The target is steroid delta-isomerase from Rhodococcus: MASPEEMRAVVERYLSLLEKGTGADIAALYAEDGRAEDPVGSPPKVGRAALEEFYNRAASMDNSTELLVLRIAGNEAAAHFSVVSKAGDTTYRSAPIDTFRFNDAGEIVELRAYWAPSDMTVS

The starting binder is a nanobody (VHH): QVQLQESGGGLVQAGGSLRLSCAASGRTKGILVMGWFRQAPGKEREFVAAIKRLDGRTYDADSVKGRFAISRDNAKNTVYLQMNSLKPEDTAVYYCAASRRNRPFRSESEVDYWGQGTQVTVSS

Folding the sequences together gives this model.
Amino acid sequence: MASPEEMRAVVERYLSLLEKGTGADIAALYAEDGRAEDPVGSPPKVGRAALEEFYNRAASMDNSTELLVLRIAGNEAAAHFSVVSKAGDTTYRSAPIDTFRFNDAGEIVELRAYWAPSDMTVS
Amino acid sequence: QVQLQESGGGLVQAGGSLRLSCAASGRTKGILVMGWFRQAPGKEREFVAAIKRLDGRTYDADSVKGRFAISRDNAKNTVYLQMNSLKPEDTAVYYCAASRRNRPFRSESEVDYWGQGTQVTVSS
């Protein structure tokens, strides 16, 4: 089972990579058949190719992230964090809650992101 | 595109010590495991040691346990292999290896980047 220390390190690296990484870097945190449902209720992105494509789009923005709350239990983590994304003159602000489930090697096997368009502010 | 550069190889007498270094350059942010394989003359390349970037956990092959120690300097993107109590059987080309996956390699097929290799020769 992954240690709480490793799970925390992976969550922190995930947020750091959203700021200054590539989609490939983010996808590499996942197991080969790992999945992301972001937001919950949307079609999941499954496997490293789909995850890389999804995260390349996210990483193309000028993102700033801050971890607000992190809780770890069993082989899972729940994180509340802020994201400020800039595209041109537009600023997007959100504070999703993500859950992460890990395998014994410390890879993300499933990520679920809780947010809706009404949670995002645009200025 | 990651480049791995080994150094520290050479000739040493049995019972001696040697320290190998491997510096990673290029797009290194995605590297999550670094380590060492070796290939003796006439043998297949075999795992020696690995270290995970995120938590520093180390893994050693049974043949080197207690004699070799892997360590890291994340700020320099560098790993080290301290080799003590060297035996003639440790003579090999030592290759730095790196992986983008957050788990230690078990075989060559799990390695994403290789160094050029550095010769270690242990004389009797």
């Amino acid at each position: 089972m992954a240690s709480p220390e490793e799970m925390r390190a992976v969550v922190e690296r995930y947020l750091s990579l959203l700021e200054k990484g590539t989609g490939a870097d983010i996808a590499a945190l996942y197991a080969e058949d790992g999945r992301a449902e972001d937001p919950v209720g949307s079609p999941p992105k499954v496997g490293r190719a789909a995850l890389e494509e999804f995260y390349n789009r996210a990483a193309s923005m000028d993102n700033s992230t801050e971890l607000l709350v992190l809780r770890i239990a069993g082989n899972e983590a729940a994180a509340h964090f802020s994201v400020v994304s800039k595209a041109g003159d537009t600023t997007y602000r959100s504070a999703p809650i993500d859950t992460f489930r890990f395998n014994d090697a410390g890879e993300i096997v499933e990520l679920r992101a809780y947010w809706a368009p009404s949670d995002m502010t645009v200025s | 595109q990651v480049q791995l550069q080994e150094s520290g190889g050479g000739l040493v007498q049995a019972g001696g010590s040697l320290r190998l270094s491997c510096a990673a350059s290029g797009r290194t942010k995605g590297i999550l495991v670094m380590g060492w394989f070796r290939q003796a003359p006439g043998k297949e390349r075999e795992f020696v040691a690995a270290i995970k970037r995120l938590d520093g956990r180390t893994y050693d092959a049974d043949s080197v346990k207690g004699r070799f120690a892997i360590s890291r300097d994340n700020a320099k993107n560098t790993v080290y292999l301290q080799m003590n109590s060297l035996k003639p059987e440790d003579t090999a080309v030592y290759y730095c290896a790196a992986s983008r996956r957050n788990r230690p390699f078990r075989s060559e097929s799990e390695v994403d980047y290789w160094g050029q290799g550095t010769q270690v020769t242990v004389s009797s």

The site spans helical target residues, including E6, V10, R13, D25, A28, L29 and R48, along with loop residues K20 and A105 and strand residues G106 and E107. Numbering runs sequentially along each chain, with no antibody scheme. Every structure and outcome here is computed, and none is measured.

At the start, the binder's CDR1 and CDR2 loops meet around target R13. Binder K52, R100 and R103 form salt bridges with target E6, D25 and E107, respectively. Each trial mutates the running best, initially this design.

## Trial 1: positions 32, 54 and 103

L32D/L54I/R103A ranks worse. Binder L32 in CDR1 and L54 in CDR2 both rest against target R13, with L54 also reaching V10, while R103 in CDR3 pairs with target E107. Alanine cannot keep that salt bridge, but the variant has no reliable placement on the target, so the cause stays uncertain.

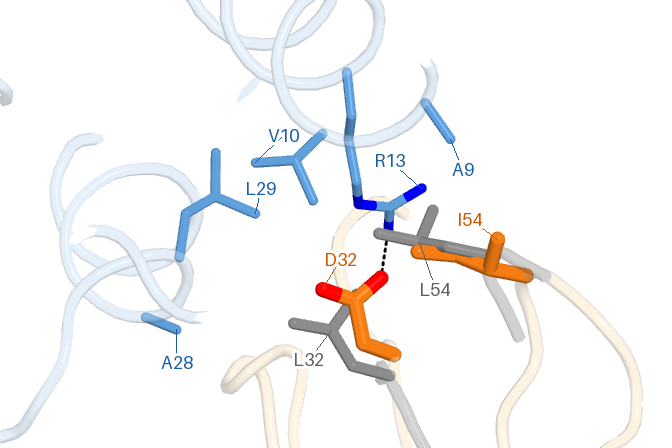
L54I and L32D near target V10 and R13, with old side chains in gray, new ones in orange and target residues in blue. Throughout, dashed lines are the polar contacts of just the one model drawn; the description keeps to bonds found in a majority of the models.

## Trial 2: positions 32, 54 and 102

Predicted binding is reduced with L32I/L54M/N102A. Both leucine replacements stay hydrophobic but change shape. In CDR3, alanine lacks the amide with which N102 hydrogen bonds to target E6 and the G106 backbone. The model cannot dock this variant convincingly, and any of these changes could be responsible.

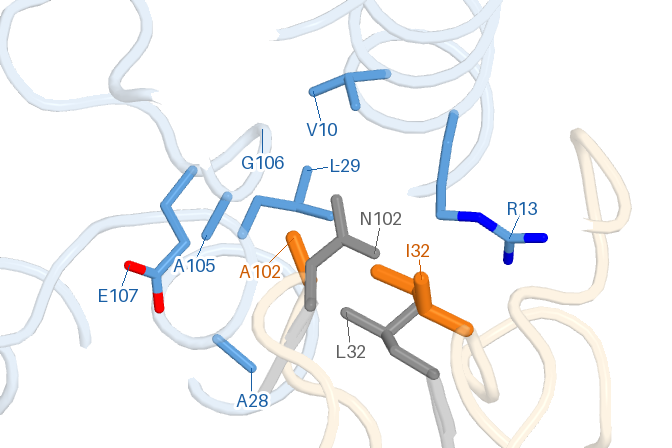
N102A and L32I with target R13, L29 and G106.

## Trial 3: positions 54, 100 and 102

The calculation disfavors L54D/R100V/N102M. Aspartate brings charge to a position beside the target's nonpolar V10, valine cannot form R100's salt bridge to target D25, and methionine gives up N102's amide. Each is a plausible cost, though no dependable pose emerges to distinguish them.

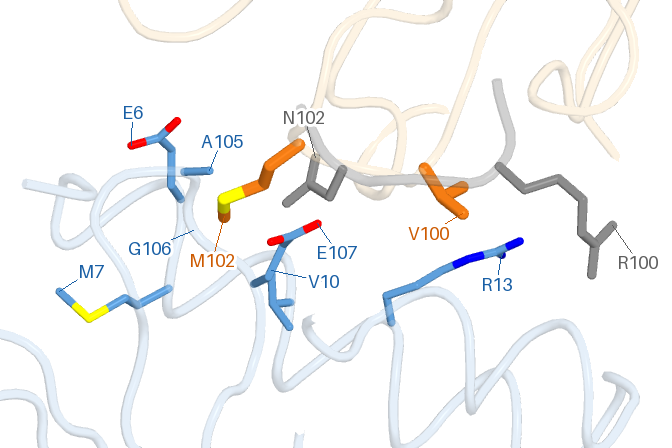
N102M and R100V with target E6, V10 and G106.

## Trial 4: positions 27, 101 and 102

R27A/R101H/N102Y also ranks worse. Binder R27 in CDR1 only grazes target T22, and R101 in CDR3 lies against the like-charged target R48. Histidine should ease that repulsion, but it arrives with a bulky tyrosine at 102, and the binder's position becomes uncertain.

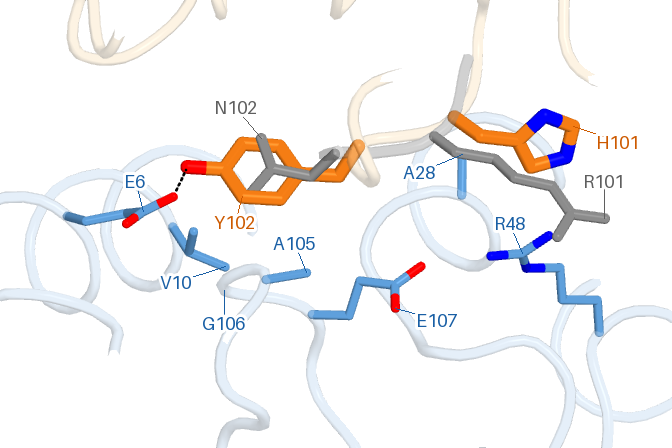
N102Y and R101H with target E6, R48 and G106.

## Trial 5: position 102

N102K is expected to reduce affinity. Lysine might seem a good match for the target's acidic E6 and E107, yet this mutation alone leaves the model without a trustworthy pose. A long, charged side chain probably fits poorly in the space that asparagine occupies.

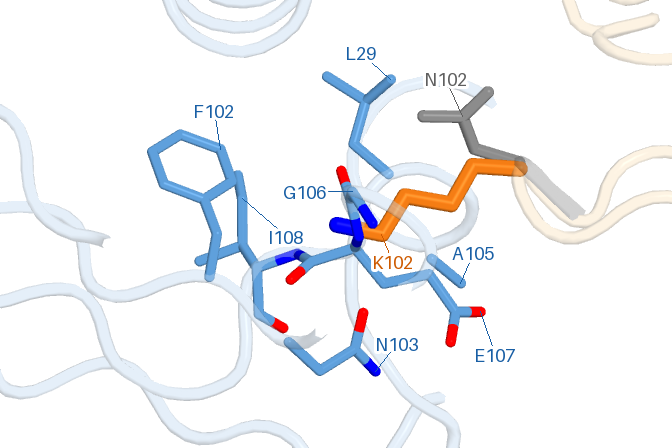
N102K, laid onto the earlier design's pose, with target L29, G106 and E107.

## Trial 6: position 27

Predicted binding is improved by R27Y. Where arginine merely brushes target T22, tyrosine lies against target D25 and hydrogen bonds to it. A ring for packing and a hydroxyl able to donate to a carboxylate likely explain the gain. This variant becomes the running best.

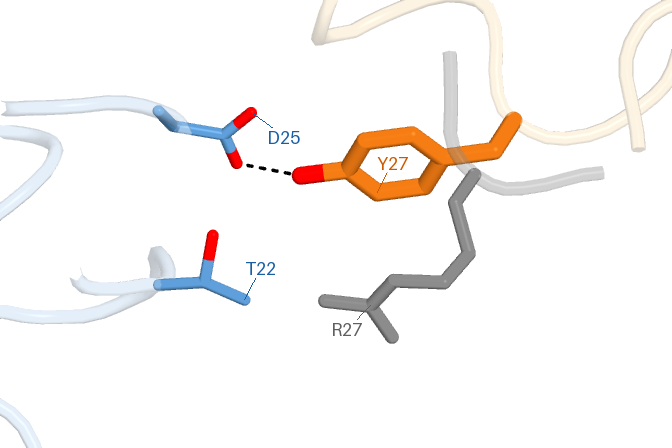
R27Y with target T22 and D25.

## Trial 7: positions 29, 101 and 102

K29R/R101Y/N102L ranks far better. Binder R29 in CDR1 keeps lysine's hydrogen bonds involving backbone atoms, to target R13 and K20. Y101 removes the like-charge pairing with target R48 and nestles against both R48 and A28. L102 trades asparagine's hydrogen bonds for packing against target L29 and E107.

Less repulsion and more nonpolar contact are a reasonable explanation, although no one mutation can take the credit. All three join Y27 in the running best.

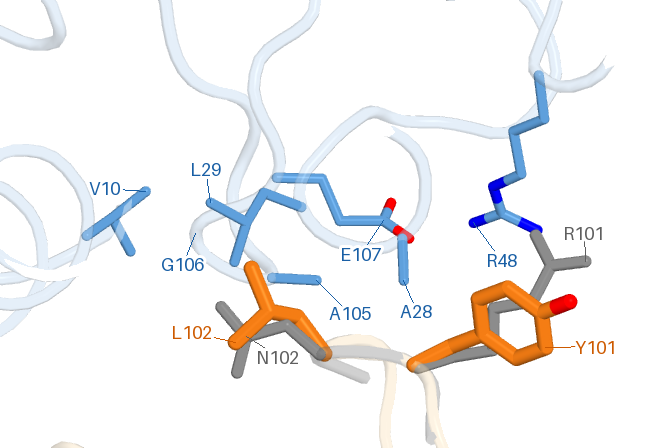
N102L and R101Y with target A28, L29, R48 and E107.

## Trial 8: positions 57, 101 and 102

R57L/Y101R/L102F is expected to reduce affinity sharply. Binder R57 in CDR2 only skims target M1, A2, E6 and D104. Restoring arginine at 101 could revive the repulsion with target R48, and phenylalanine may crowd leucine's space. These remain guesses, since the predicted complex is unreliable.

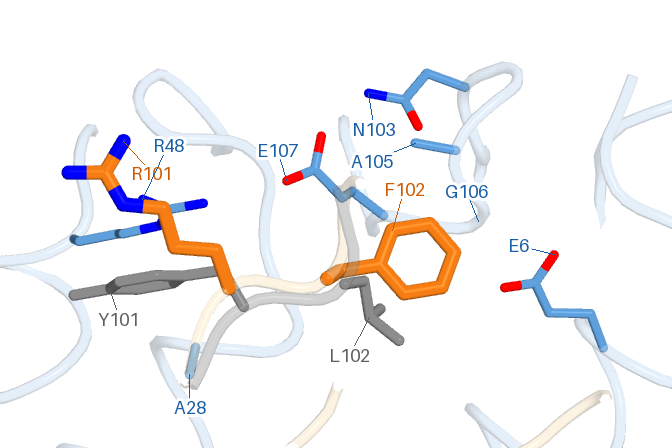
L102F and Y101R, laid onto the earlier design's pose, with target A28, R48 and E107.

## Trial 9: positions 32, 54 and 101

The calculation strongly disfavors L32I/L54I/Y101Q. Isoleucine branches closer to the backbone than leucine, which may disturb the fit against target R13 and, for position 54, A9. Glutamine also removes the ring covering target A28 and R48. No convincing binding arrangement remains.

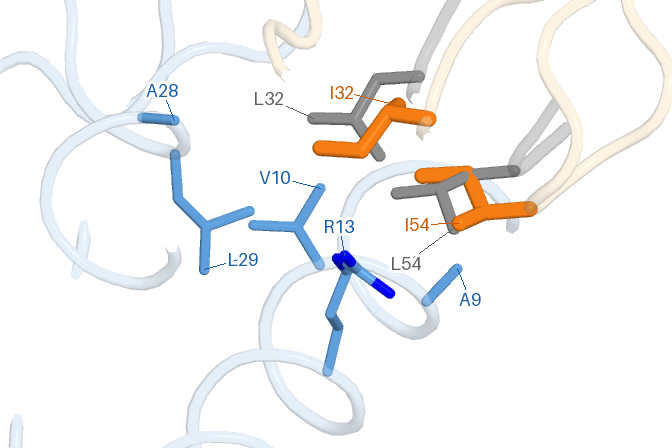
L54I and L32I with target A9, V10 and R13.

## Trial 10: positions 32, 57 and 102

With L32F/R57N/L102A, predicted binding is greatly reduced. The side chain beside target R13 grows, the peripheral arginine becomes neutral, and the residue facing target L29 and E107 shrinks to a methyl group. Lost packing at 102 could matter, but the model offers no firm pose to confirm it.

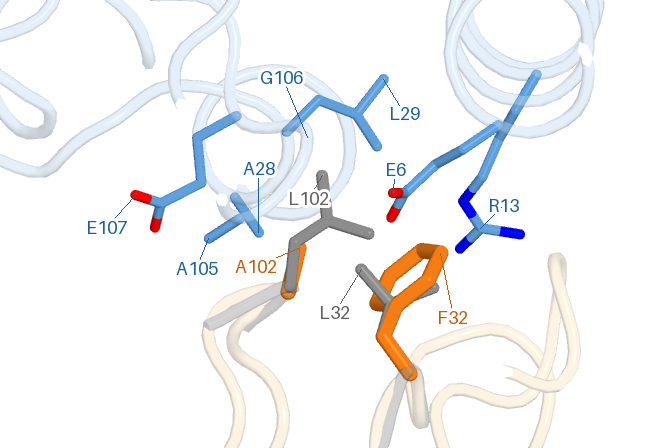
L102A and L32F, laid onto the earlier design's pose, with target R13, L29 and E107.

## Trial 11: positions 57, 101 and 102

R57L/Y101Q/L102M ranks worse. L57 makes no lasting contact with the target. M102 keeps leucine's contacts with target L29 and E107 and adds G106, whereas Q101 loses target A28 and only just reaches R48. The missing tyrosine ring is the most visible deficit, though its effect is not isolated.

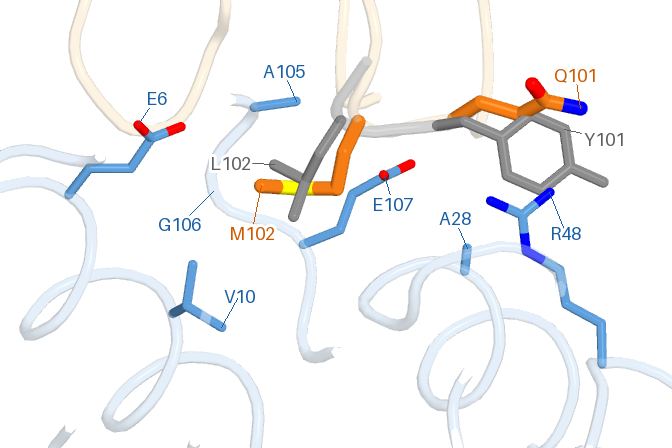
L102M and Y101Q with target A28, R48, G106 and E107.

## Trial 12: positions 102, 103 and 104

A large drop in affinity is predicted for L102V/R103H/P104M. Valine shortens the side chain facing target L29. Histidine, usually neutral, is a weak substitute for R103, which touches target A105 and pairs with E107. Binder P104 has no steady target contact, but may shape CDR3. The variant cannot be placed with confidence.

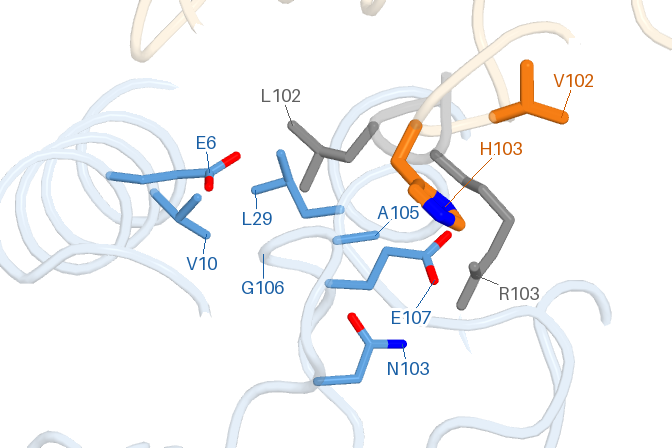
L102V and R103H, laid onto the earlier design's pose, with target L29, A105 and E107.

## Trial 13: position 100

R100I ranks far worse. Isoleucine cannot replace arginine's salt bridge to target D25, and this single mutation is enough to leave the docking unresolved. That suggests the charge pair is an anchor, in keeping with the poorer ranking of the R100V combination in trial 3.

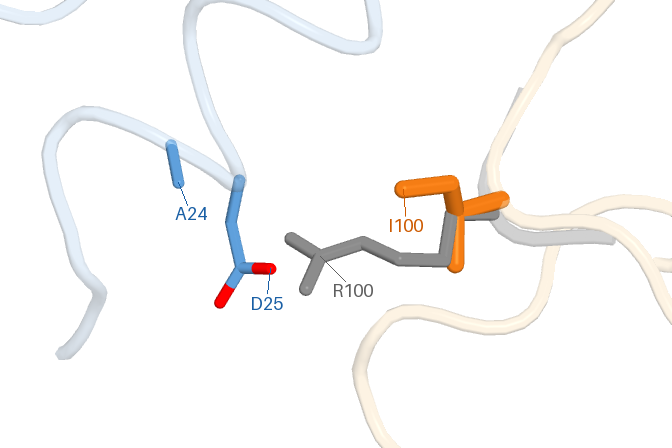
R100I, laid onto the earlier design's pose, with target A24 and D25.

## Trial 14: positions 27, 55 and 102

Y27W/D55N/L102R is strongly disfavored by the calculation. Tryptophan lacks the hydroxyl that tyrosine offers target D25. In CDR2, asparagine removes a negative charge beside target E6, while arginine puts a long, charged side chain at 102, as lysine does in trial 5. Without a credible pose, their effects cannot be separated.

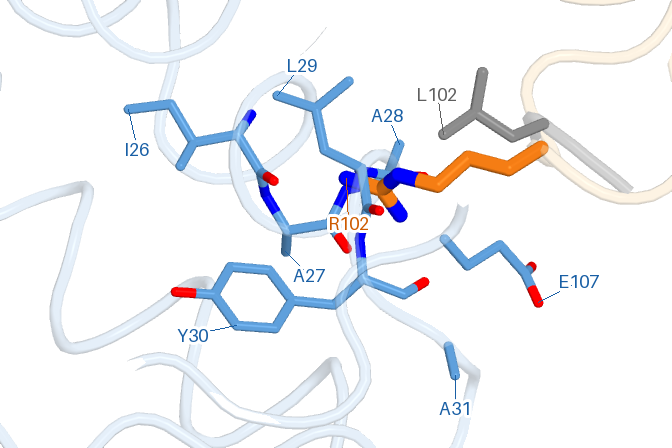
L102R, laid onto the earlier design's pose, with target A28, L29 and E107.

## Trial 15: positions 30, 53 and 55

G30S/R53W/D55T is expected to enhance affinity. Binder S30, like the glycine before it, only lightly touches target R13 and D25, and neither residue at 53 holds a steady target contact. T55 keeps aspartate's packing against target E6 without the like charge. Elsewhere, binder L102 gains contact with target V10, while L32 loses its contact with R13.

Relief of repulsion is a plausible reason, although the neutral D55N does not rescue trial 14 and the other mutations may contribute. All three are carried into the running best.

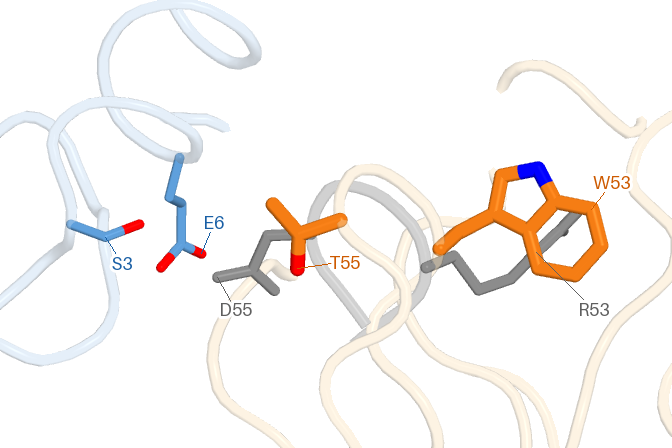
D55T and R53W with target S3 and E6.

## Trial 16: positions 27, 30 and 102

Predicted binding is much reduced by Y27N/S30N/L102V. N30 gains hydrogen bonds to target R13 and D25, but N27 no longer engages the target. V102 keeps target L29 and E107 and picks up G106, yet loses V10. The new hydrogen bonds apparently fail to offset what the shorter side chains give up.

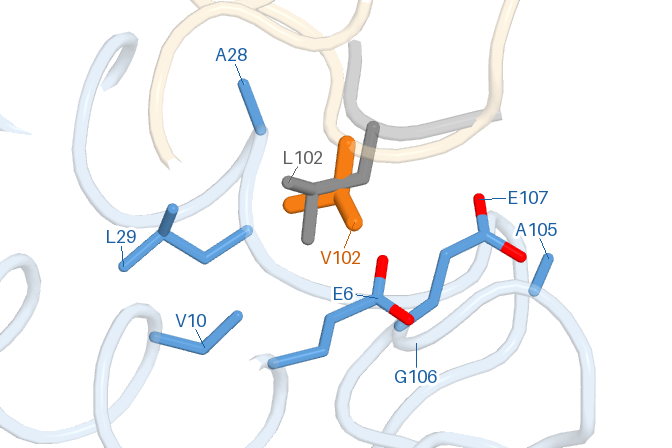
L102V with target V10, L29, G106 and E107.

## What this target wants

The overall best is the trial 15 design, carrying R27Y/K29R/G30S/R53W/D55T/R101Y/N102L. It ranks far better than the start, and its interface is predicted with confidence.

Its sequence is: QVQLQESGGGLVQAGGSLRLSCAASGYTRSILVMGWFRQAPGKEREFVAAIKWLTGRTYDADSVKGRFAISRDNAKNTVYLQMNSLKPEDTAVYYCAASRYLRPFRSESEVDYWGQGTQVTVSS

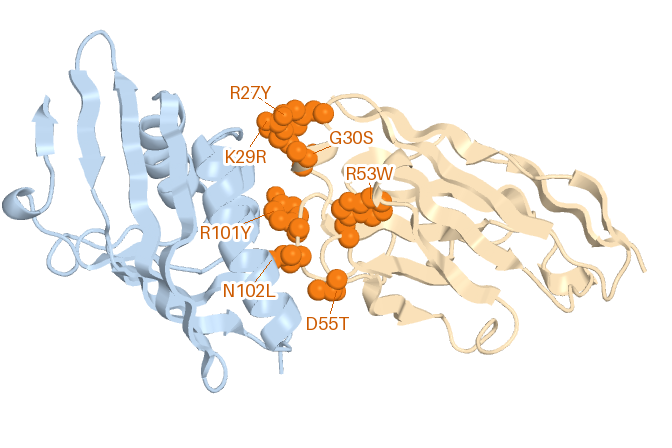
The final complex, with the target in pale blue, the binder in pale orange and side chains that differ from the start as orange spheres.

The predictions favor a binder that meets target D25 with both R100 and Y27, the choices best supported by single mutations. Binder K52 and R103 maintain salt bridges to target E6 and E107, and R29 hydrogen bonds to target R13 and K20, though none is tested alone.

Between these polar contacts, the calculation favors well-fitted packing: an aromatic Y101 over target A28 and R48, a medium-sized hydrophobic L102 against target V10, L29 and E107, and L54 along target A9, V10 and R13. A small neutral residue such as threonine appears to suit position 55.

The predictions argue against losing the arginine at 100 or placing a long, positively charged side chain at 102. More tentatively, since the evidence comes from combined mutations, they suggest avoiding positive charge at 101 beside target R48, negative charge at 55 beside target E6, and shorter side chains in place of Y27, Y101 or L102.